# A minibinder for a clostridial ArsR family regulator

Target, an ArsR family transcriptional regulator from Clostridia (possibly one domain of it): MTQITLPHNHGESADELFSLLPAPQEFQTSAELFGLLSDESRLRIFWILCHYEECVINLSSLVGMSSPAVSHHLRQLKTRRLIVSHRSGKEVYYKAADTPQVHTLHSCLERLISLSDSTEHQTEVSNDTETR

Starting minibinder, 83 residues: MSPEQIERLRRAFFAAIAEALGGRRVNEWGVDESFDQELAEAERRTGREPTLDEAERALSRYLRRFYRRGPSRALRLAFRALR

The predicted pose of the binder on its target:
């Protein structure tokens, strides 16, 4: 590992900072998860599946999207193991996976939504100018 | 709140969410996590264990925000029965 020299010296040793930082690989999985959930529709489908177990047809109605569009989102979520599926009768049902990663994402999402709601309820002047 | 009051509110919260889907398949861990998070947030807001009124208010706000409905009959009845 070559010694690193910071472009700006703020009094920190580059070697000390480098040894304290997580390896870049530690951020890769998280960045991929955030990228996956950066789509509003996919994020909404993910949240629904944290609370419900549903098939594509019902999800399509719940989110107002075509079944092929919902199936595309489900495939992406499933590839990253954020959701699981099983067959029950003639239907395939989906639900959010019961894993520490999914629990963390679910809690974070609800906290973020709640923080936006709390800000709006507390005062309209506590944020930037209210615009329509 | 007593453990019995908390469990009764949890069941009422579950019932309200299940009712929103016509009693269909609920993902239990997700609903339980949301319940626990709301009670924990109410506790953080006051610095002590929430009262029954504070818990009911927090759960009702959650249902309105995330499910676009006010307090369910089940939640109101459980709240009154606990007083």
């Amino acid at each position: 590992m070559t010694q690193i020299t910071l472009p700006h010296n703020h009094g920190e040793s580059a070697d000390e900072l480098f040894s304290l930082l997580p390896a870049p690989q530690e951020f890769q999985t998280s960045a991929e998860l955030f990228g996956l959930l950066s789509d509003e529709s996919r994020l909404r489908i993910f949240w629904i599946l944290c609370h419900y177990e549903e098939c594509v047809i019902n999800l399509s109605s719940l989110v107002g999207m075509s079944s092929p569009a919902v199936s595309h989102h489900l495939r992406q979520l499933k590839t990253r193991r954020l959701i699981v599926s099983h067959r029950s009768g003639k239907e395939v049902y989906y639900k959010a996976a019961d894993t520490p990663q999914v629990h963390t994402l679910h809690s974070c999402l609800e906290r973020l939504i709640s923080l936006s709601d709390s800000t709006e309820h507390q005062t309209e002047v506590s944020n930037d100018t209210e615009t329509r | 709140m007593s453990p019995e009051q908390i469990e009764r509110l949890r069941r009422a919260f579950f019932a309200a969410i299940a009712e929103a889907l016509g009693g269909r398949r609920v993902n239990e861990w997700g609903v339980d996590e949301s319940f626990d998070q709301e009670l924990a947030e109410a506790e953080r807001r006051t610095g002590r264990e929430p009262t029954l009124d504070e818990a009911e208010r927090a759960l009702s706000r959650y249902l309105r925000r995330f499910y676009r409905r006010g307090p369910s009959r089940a939640l109101r009845l459980a709240f009154r029965a606990l007083r």

The site on the target had two main parts. One was an edge running from helical Trp47 and His51 into a loop bearing Tyr52 to Glu54, with strand residues Lys95 and Ala96 nearby. The other was a helical face extending from Val102 to His121. The binder met these with a loop and its first three helices.

Every structure and every effect on binding described here was computed, not measured. Each candidate was built from, and compared with, the best design at that point, called the template.

## The binder's loop and the target's edge

The first candidate combined R25K, N27Q, E38Q and F66M. In the binder's loop, Arg25 had a backbone hydrogen bond and a salt bridge to target Glu53, plus a hydrogen bond to Ser88. Binder Asn27 lay against target Cys50, His51 and Tyr52, bonding to the backbone from Leu49 to His51. Binder Glu38 had no lasting contact, and Phe66 rested on target Trp47, Glu110 and Ile113.

Predicted affinity rose, and this became the template. Lys25 held target Glu53 but lost Ser88, while Gln27 traded the bond to target Cys50 for one to the Ala96 backbone and reached Lys95. Gln38 bonded to target Ser114, and Met66 kept Trp47 and Ile113. This comparison alone could not apportion the credit.

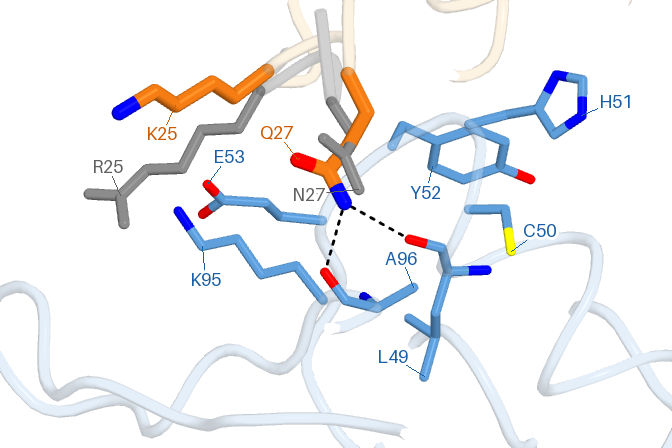
N27Q and R25K near target Leu49 to Glu53, Lys95 and Ala96, with old side chains gray, new ones orange and target residues blue. Dashes in these pictures mark polar contacts in a single prediction; the discussion ignores those that don't recur across predictions.

V26R replaced a loop valine that only grazed target His51 and Tyr52. The candidate was predicted to bind far more weakly and could not be placed reliably on the target. The valine's sparse contacts did not explain this, though a long, charged side chain may have disturbed the loop.

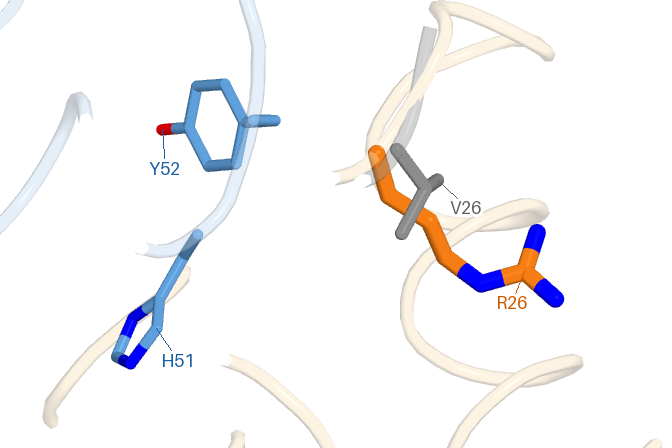
V26R beside target His51 and Tyr52.

Q27N shortened the glutamine that spanned the target's edge from Leu49 to Lys95 and Ala96. Predicted affinity fell. Asparagine recovered the bond to the target's Cys50 backbone but lost Lys95 and Ala96, suggesting that glutamine's extra methylene helped it reach the strand in this template.

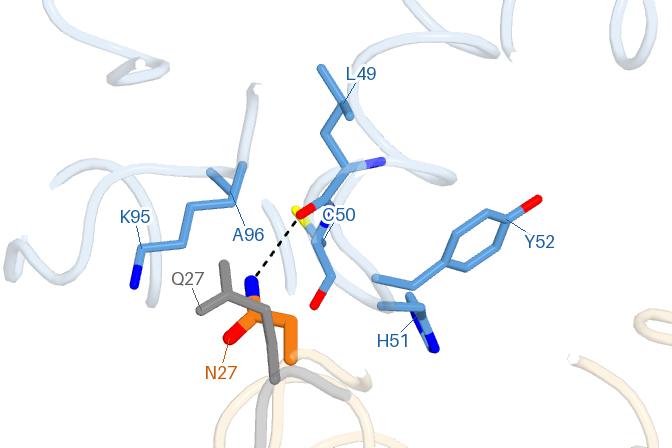
Q27N among target Leu49 to Tyr52, Lys95 and Ala96.

## Around target Glu110 and His51

In the binder's second helix, S34A removed a hydroxyl that hydrogen-bonded to target Glu110. The substitution was predicted to stabilize the complex and was carried forward. Ala34 nestled against Glu110, and binder Tyr67 settled against target His51, although binder Arg61 lost a bond to target His121. Alanine favors helices and avoids the cost of stripping water from a hydroxyl, which may have outweighed the lost bonds.

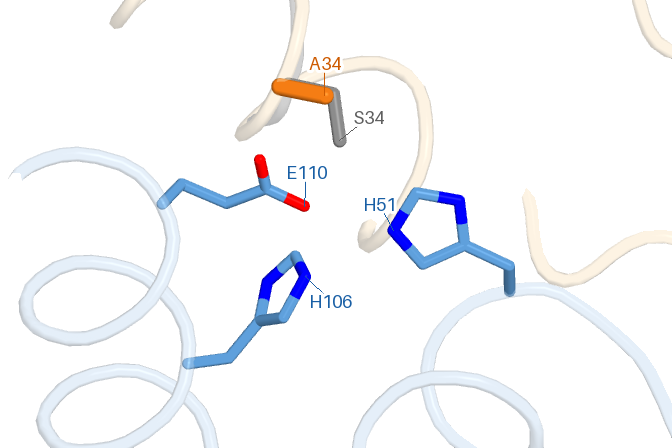
S34A with target His51, His106 and Glu110.

R44Q, Y62P, Y67A and R73K came together. Binder Arg44 lay against the like-charged target Arg111, and Arg73 had no regular partner. Binder Tyr62 touched and hydrogen-bonded to target Glu110, while Tyr67 leaned on target Trp47 and His51 and bonded to the latter.

This candidate came out far behind in the prediction. Pro62 and Ala67 made no lasting contacts, Gln44 only brushed target Arg111, and binder Ala34 and Gln37 lost target Glu110. Removing both aromatic rings and putting proline inside a helix were plausible causes, though neither was isolated.

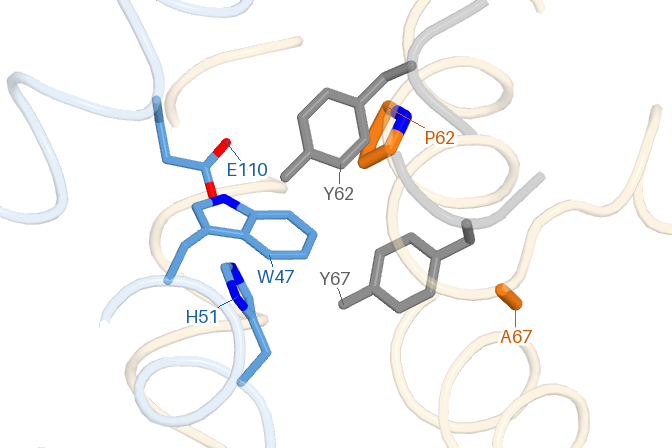
Y67A and Y62P opposite target Trp47, His51 and Glu110.

## The loop and neighboring helices

Q27D put a carboxylate in place of the amide that bonded to the backbone of target Leu49 and Ala96. Predicted affinity decreased sharply, with no dependable pose. An amide can donate hydrogen bonds to backbone carbonyls, whereas charged aspartate cannot, so the likely problem was a negative charge facing those oxygens.

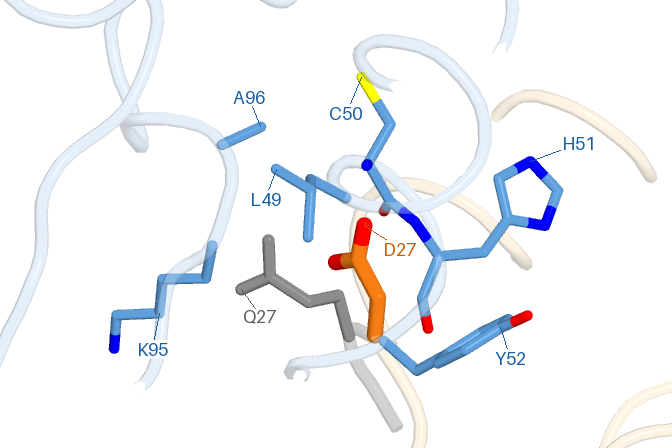
Q27D, overlaid on the template's pose, with target Leu49 to Tyr52, Lys95 and Ala96.

Another candidate carried A34L, R45I, R64Y and G70D. Binder Ala34 sat against target Glu110, Arg45 skimmed target Ser114 and Asp117, and Arg64 and Gly70 had no consistent partners. The set was predicted to destabilize the complex greatly, leaving its arrangement uncertain. Leucine may have been too bulky where serine and alanine had fitted, but the other substitutions could also have been responsible.

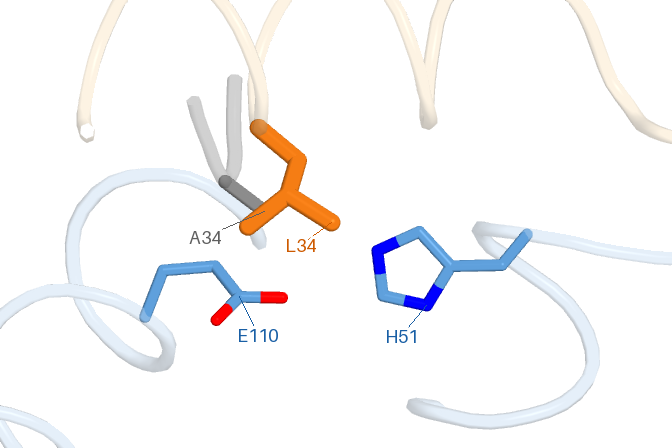
A34L near target His51 and Glu110.

L21M, R24I, V26M and G70Y were tried as a group. Binder Leu21 and Arg24 both rested on target Tyr52, and Arg24 also formed a salt bridge with target Glu54. Binder Val26 had only glancing contact with target His51 and Tyr52, and Gly70 had none that persisted.

Predicted affinity fell steeply, and no trustworthy pose emerged. Isoleucine could not have kept the salt bridge, and replacing a loop glycine may have strained the backbone. The individual effects remained unknown.

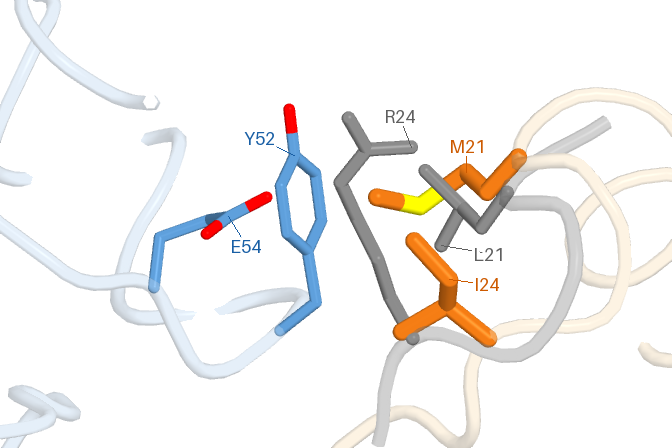
R24I and L21M, overlaid on the template's pose, beside target Tyr52 and Glu54.

## The target's helical face

Q37V changed a glutamine in the binder's second helix that lay against target Glu110 and Arg111. This candidate was predicted to bind more tightly and became the template. Valine kept both contacts, perhaps covering the nonpolar stems of those side chains with less flexibility to lose. Binder Arg44 also moved off target Arg111, which may have eased repulsion, while binder Gln38 lost its bond to target Ser114.

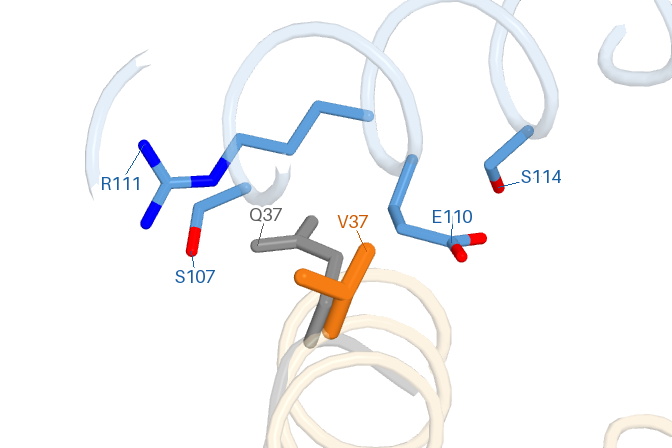
Q37V with target Ser107, Glu110, Arg111 and Ser114.

Y62F deleted the hydroxyl of the binder tyrosine that touched and hydrogen-bonded to target Glu110. It came out behind in the prediction. Phenylalanine merely brushed target Trp47, His51 and Glu110, so the hydroxyl probably both satisfied the carboxylate and held the ring in place. Unlike the hydroxyl at binder position 34, this one appeared worth keeping.

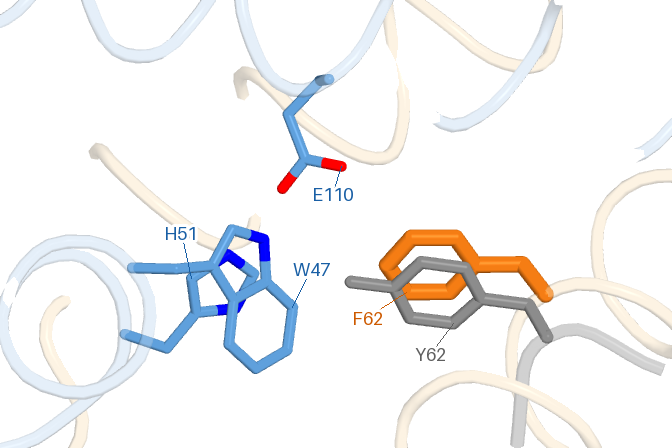
Y62F near target Trp47, His51 and Glu110.

## Across the edge and the helical face

Q27T, V37F, R44E and Y67F were combined. Binder Gln27 bonded to the backbone of target Leu49, His51 and Ala96, and Val37 covered target Glu110 and Arg111. Binder Arg44 now only grazed target Leu115, while Tyr67 lay on target Trp47 and bonded to His51.

The candidate was predicted to bind much more weakly, and its placement was unreliable. Threonine lacked glutamine's reach, Phe37 may have crowded the helix, and Phe67 had no hydroxyl to offer. Any of these could have contributed.

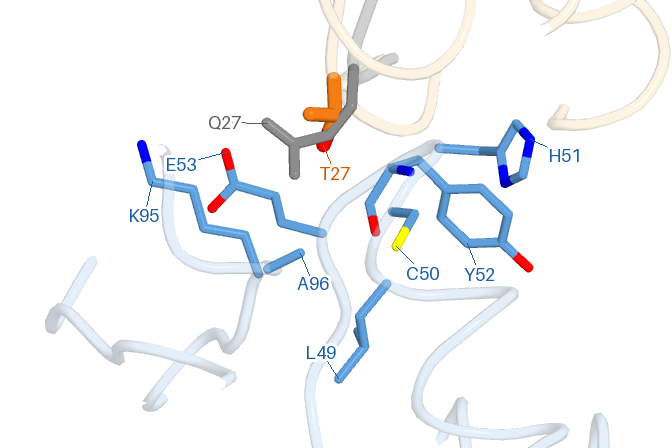
Q27T among target Leu49 to Glu53, Lys95 and Ala96.

Q27N was then tried on the template containing Ala34 and Val37, where Gln27 still bridged target Leu49 and Ala96. Predicted affinity was essentially unchanged. Asn27 kept only target Cys50 and His51, and binder Trp29 shifted from target Cys50 and His106 toward Asp98. The contacts did not explain why shortening cost less here, but glutamine's advantage apparently depended on the surrounding design. The template kept Gln27.

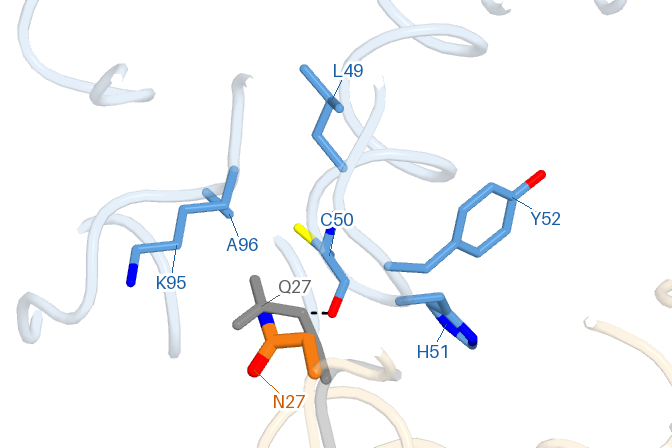
Q27N with target Leu49 to Tyr52, Lys95 and Ala96.

K25R changed a binder lysine that by now lay against target Glu53 and shared a backbone hydrogen bond with it, without a salt bridge. The two designs came out level in the prediction, and lysine stayed. Arginine made the same contacts, as expected for an interaction relying largely on the main chain.

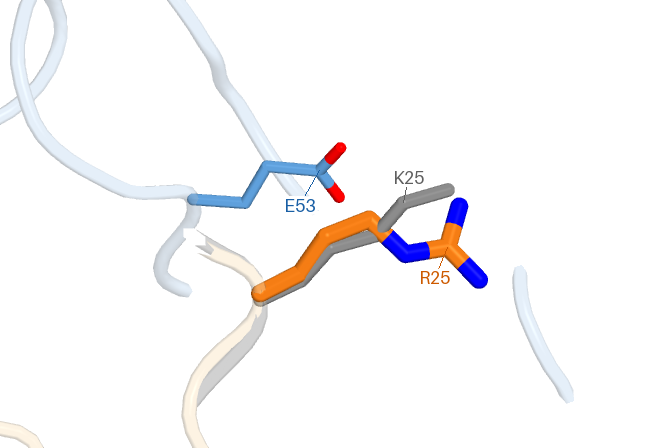
K25R beside target Glu53.

Q27D, V31F, V37A and R45F formed another candidate. Binder Gln27 tied into the target's backbone, and Val37 rested on target Glu110 and Arg111. Binder Val31 skimmed target His51, and Arg45 skimmed Ser114 and Glu124. Predicted affinity dropped drastically, with no credible pose. Q27D had done the same alone and might have sufficed here, so little could be learned about its companions.

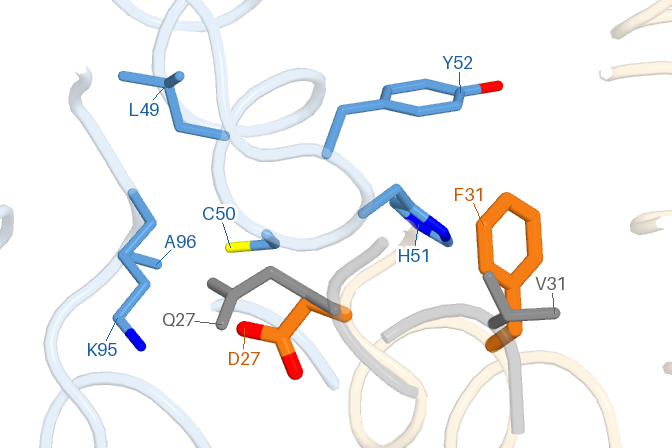
Q27D and V31F near target Leu49 to Tyr52, Lys95 and Ala96.

## Along the binder's second and third helices

E33G removed a binder glutamate that hydrogen-bonded to target His103 and His106. Predicted affinity held about steady, and the substitution was not kept. Glycine made no lasting contact, while binder Trp29 gained target Asp98. The glutamate's bonds may have been worth little more than the bonds to water they replaced.

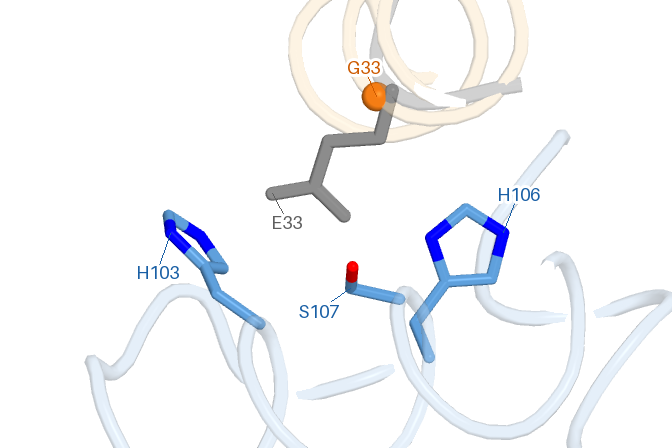
E33G opposite target His103, His106 and Ser107.

R45K exchanged a binder arginine that had only fleeting contact with target Ser114 and Glu124. It was predicted neither to stabilize nor to destabilize the complex appreciably, so arginine remained. Lysine found no regular partner, consistent with a peripheral position where either positive side chain served.

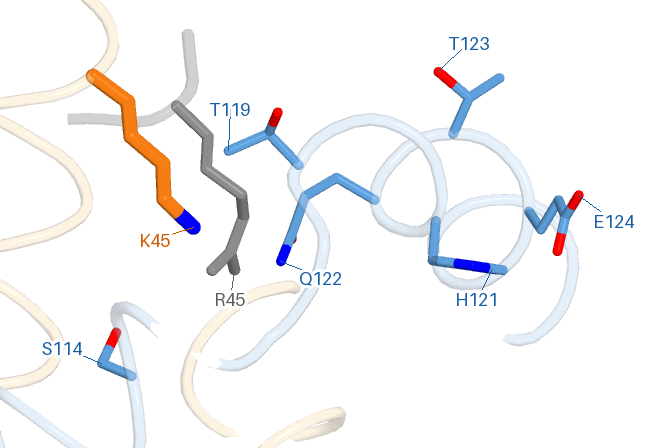
R45K near target Ser114, His121 and Glu124.

E33L, E41K, Y62A and M66L were introduced together. Binder Glu33 bonded to target His103 and His106, Glu41 touched target Ser114, Tyr62 bonded to target Glu110, and Met66 lay on target Trp47 and Ile113. Predicted affinity decreased greatly, and the binder's position became uncertain. Losing Tyr62 was a reasonable suspect given Y62F, although the charge reversal or either leucine could have added to the effect.

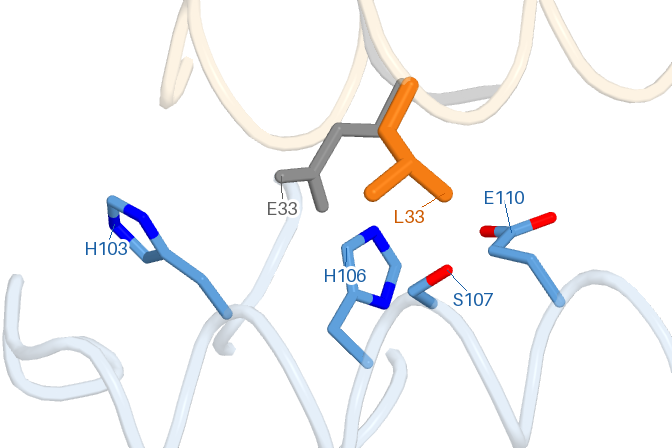
E33L with target His103, His106, Ser107 and Glu110.

## The whole interface

The best design overall was the template established by Q37V. It carried R25K, N27Q, S34A, Q37V, E38Q and F66M, and was predicted to bind far more tightly than the starting design, with a confidently modelled interface.

Final sequence: MSPEQIERLRRAFFAAIAEALGGRKVQEWGVDEAFDVQLAEAERRTGREPTLDEAERALSRYLRRMYRRGPSRALRLAFRALR

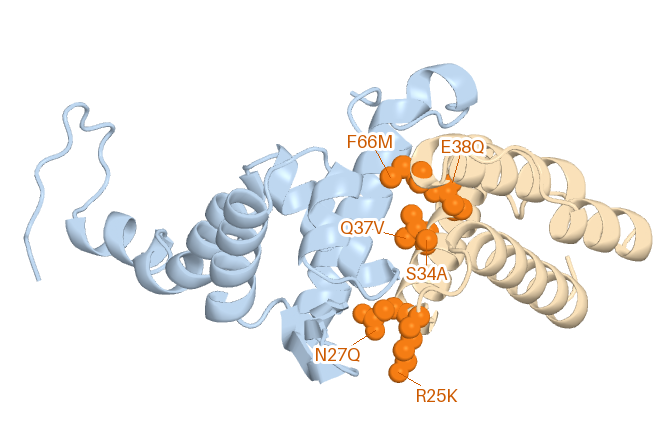
The final complex, with the target pale blue, the binder pale orange and side chains that differ from the start as orange spheres.

At the target's edge, the predictions favored a neutral amide at binder position 27, able to donate hydrogen bonds to the backbone. Glutamine matched or beat asparagine, depending on the template. Binder position 25 accepted lysine or arginine against target Glu53.

Along the helical face, the predictions favored compact nonpolar residues, Ala34 and Val37, near target Glu110 and Arg111, together with binder Tyr62 donating a hydrogen bond to Glu110. Binder Glu33 appeared dispensable, and position 45 tolerated either positive residue.

Other modelled contacts were never tested singly. Binder Leu21 and Arg24 covered target Tyr52, and Trp29 lay among target Cys50, Ala96, Val102, His103 and His106. Binder Met66 and Tyr67 shielded target Trp47, while Arg24 paired with target Glu54, and Arg61 and Arg65 with target Asp117.

The predictions argued most directly against aspartate at binder position 27, arginine at 26 and loss of the Tyr62 hydroxyl. Bulky residues at 34 or 37, proline in the third helix and removal of Tyr67 were also suspect, though each appeared only alongside other substitutions.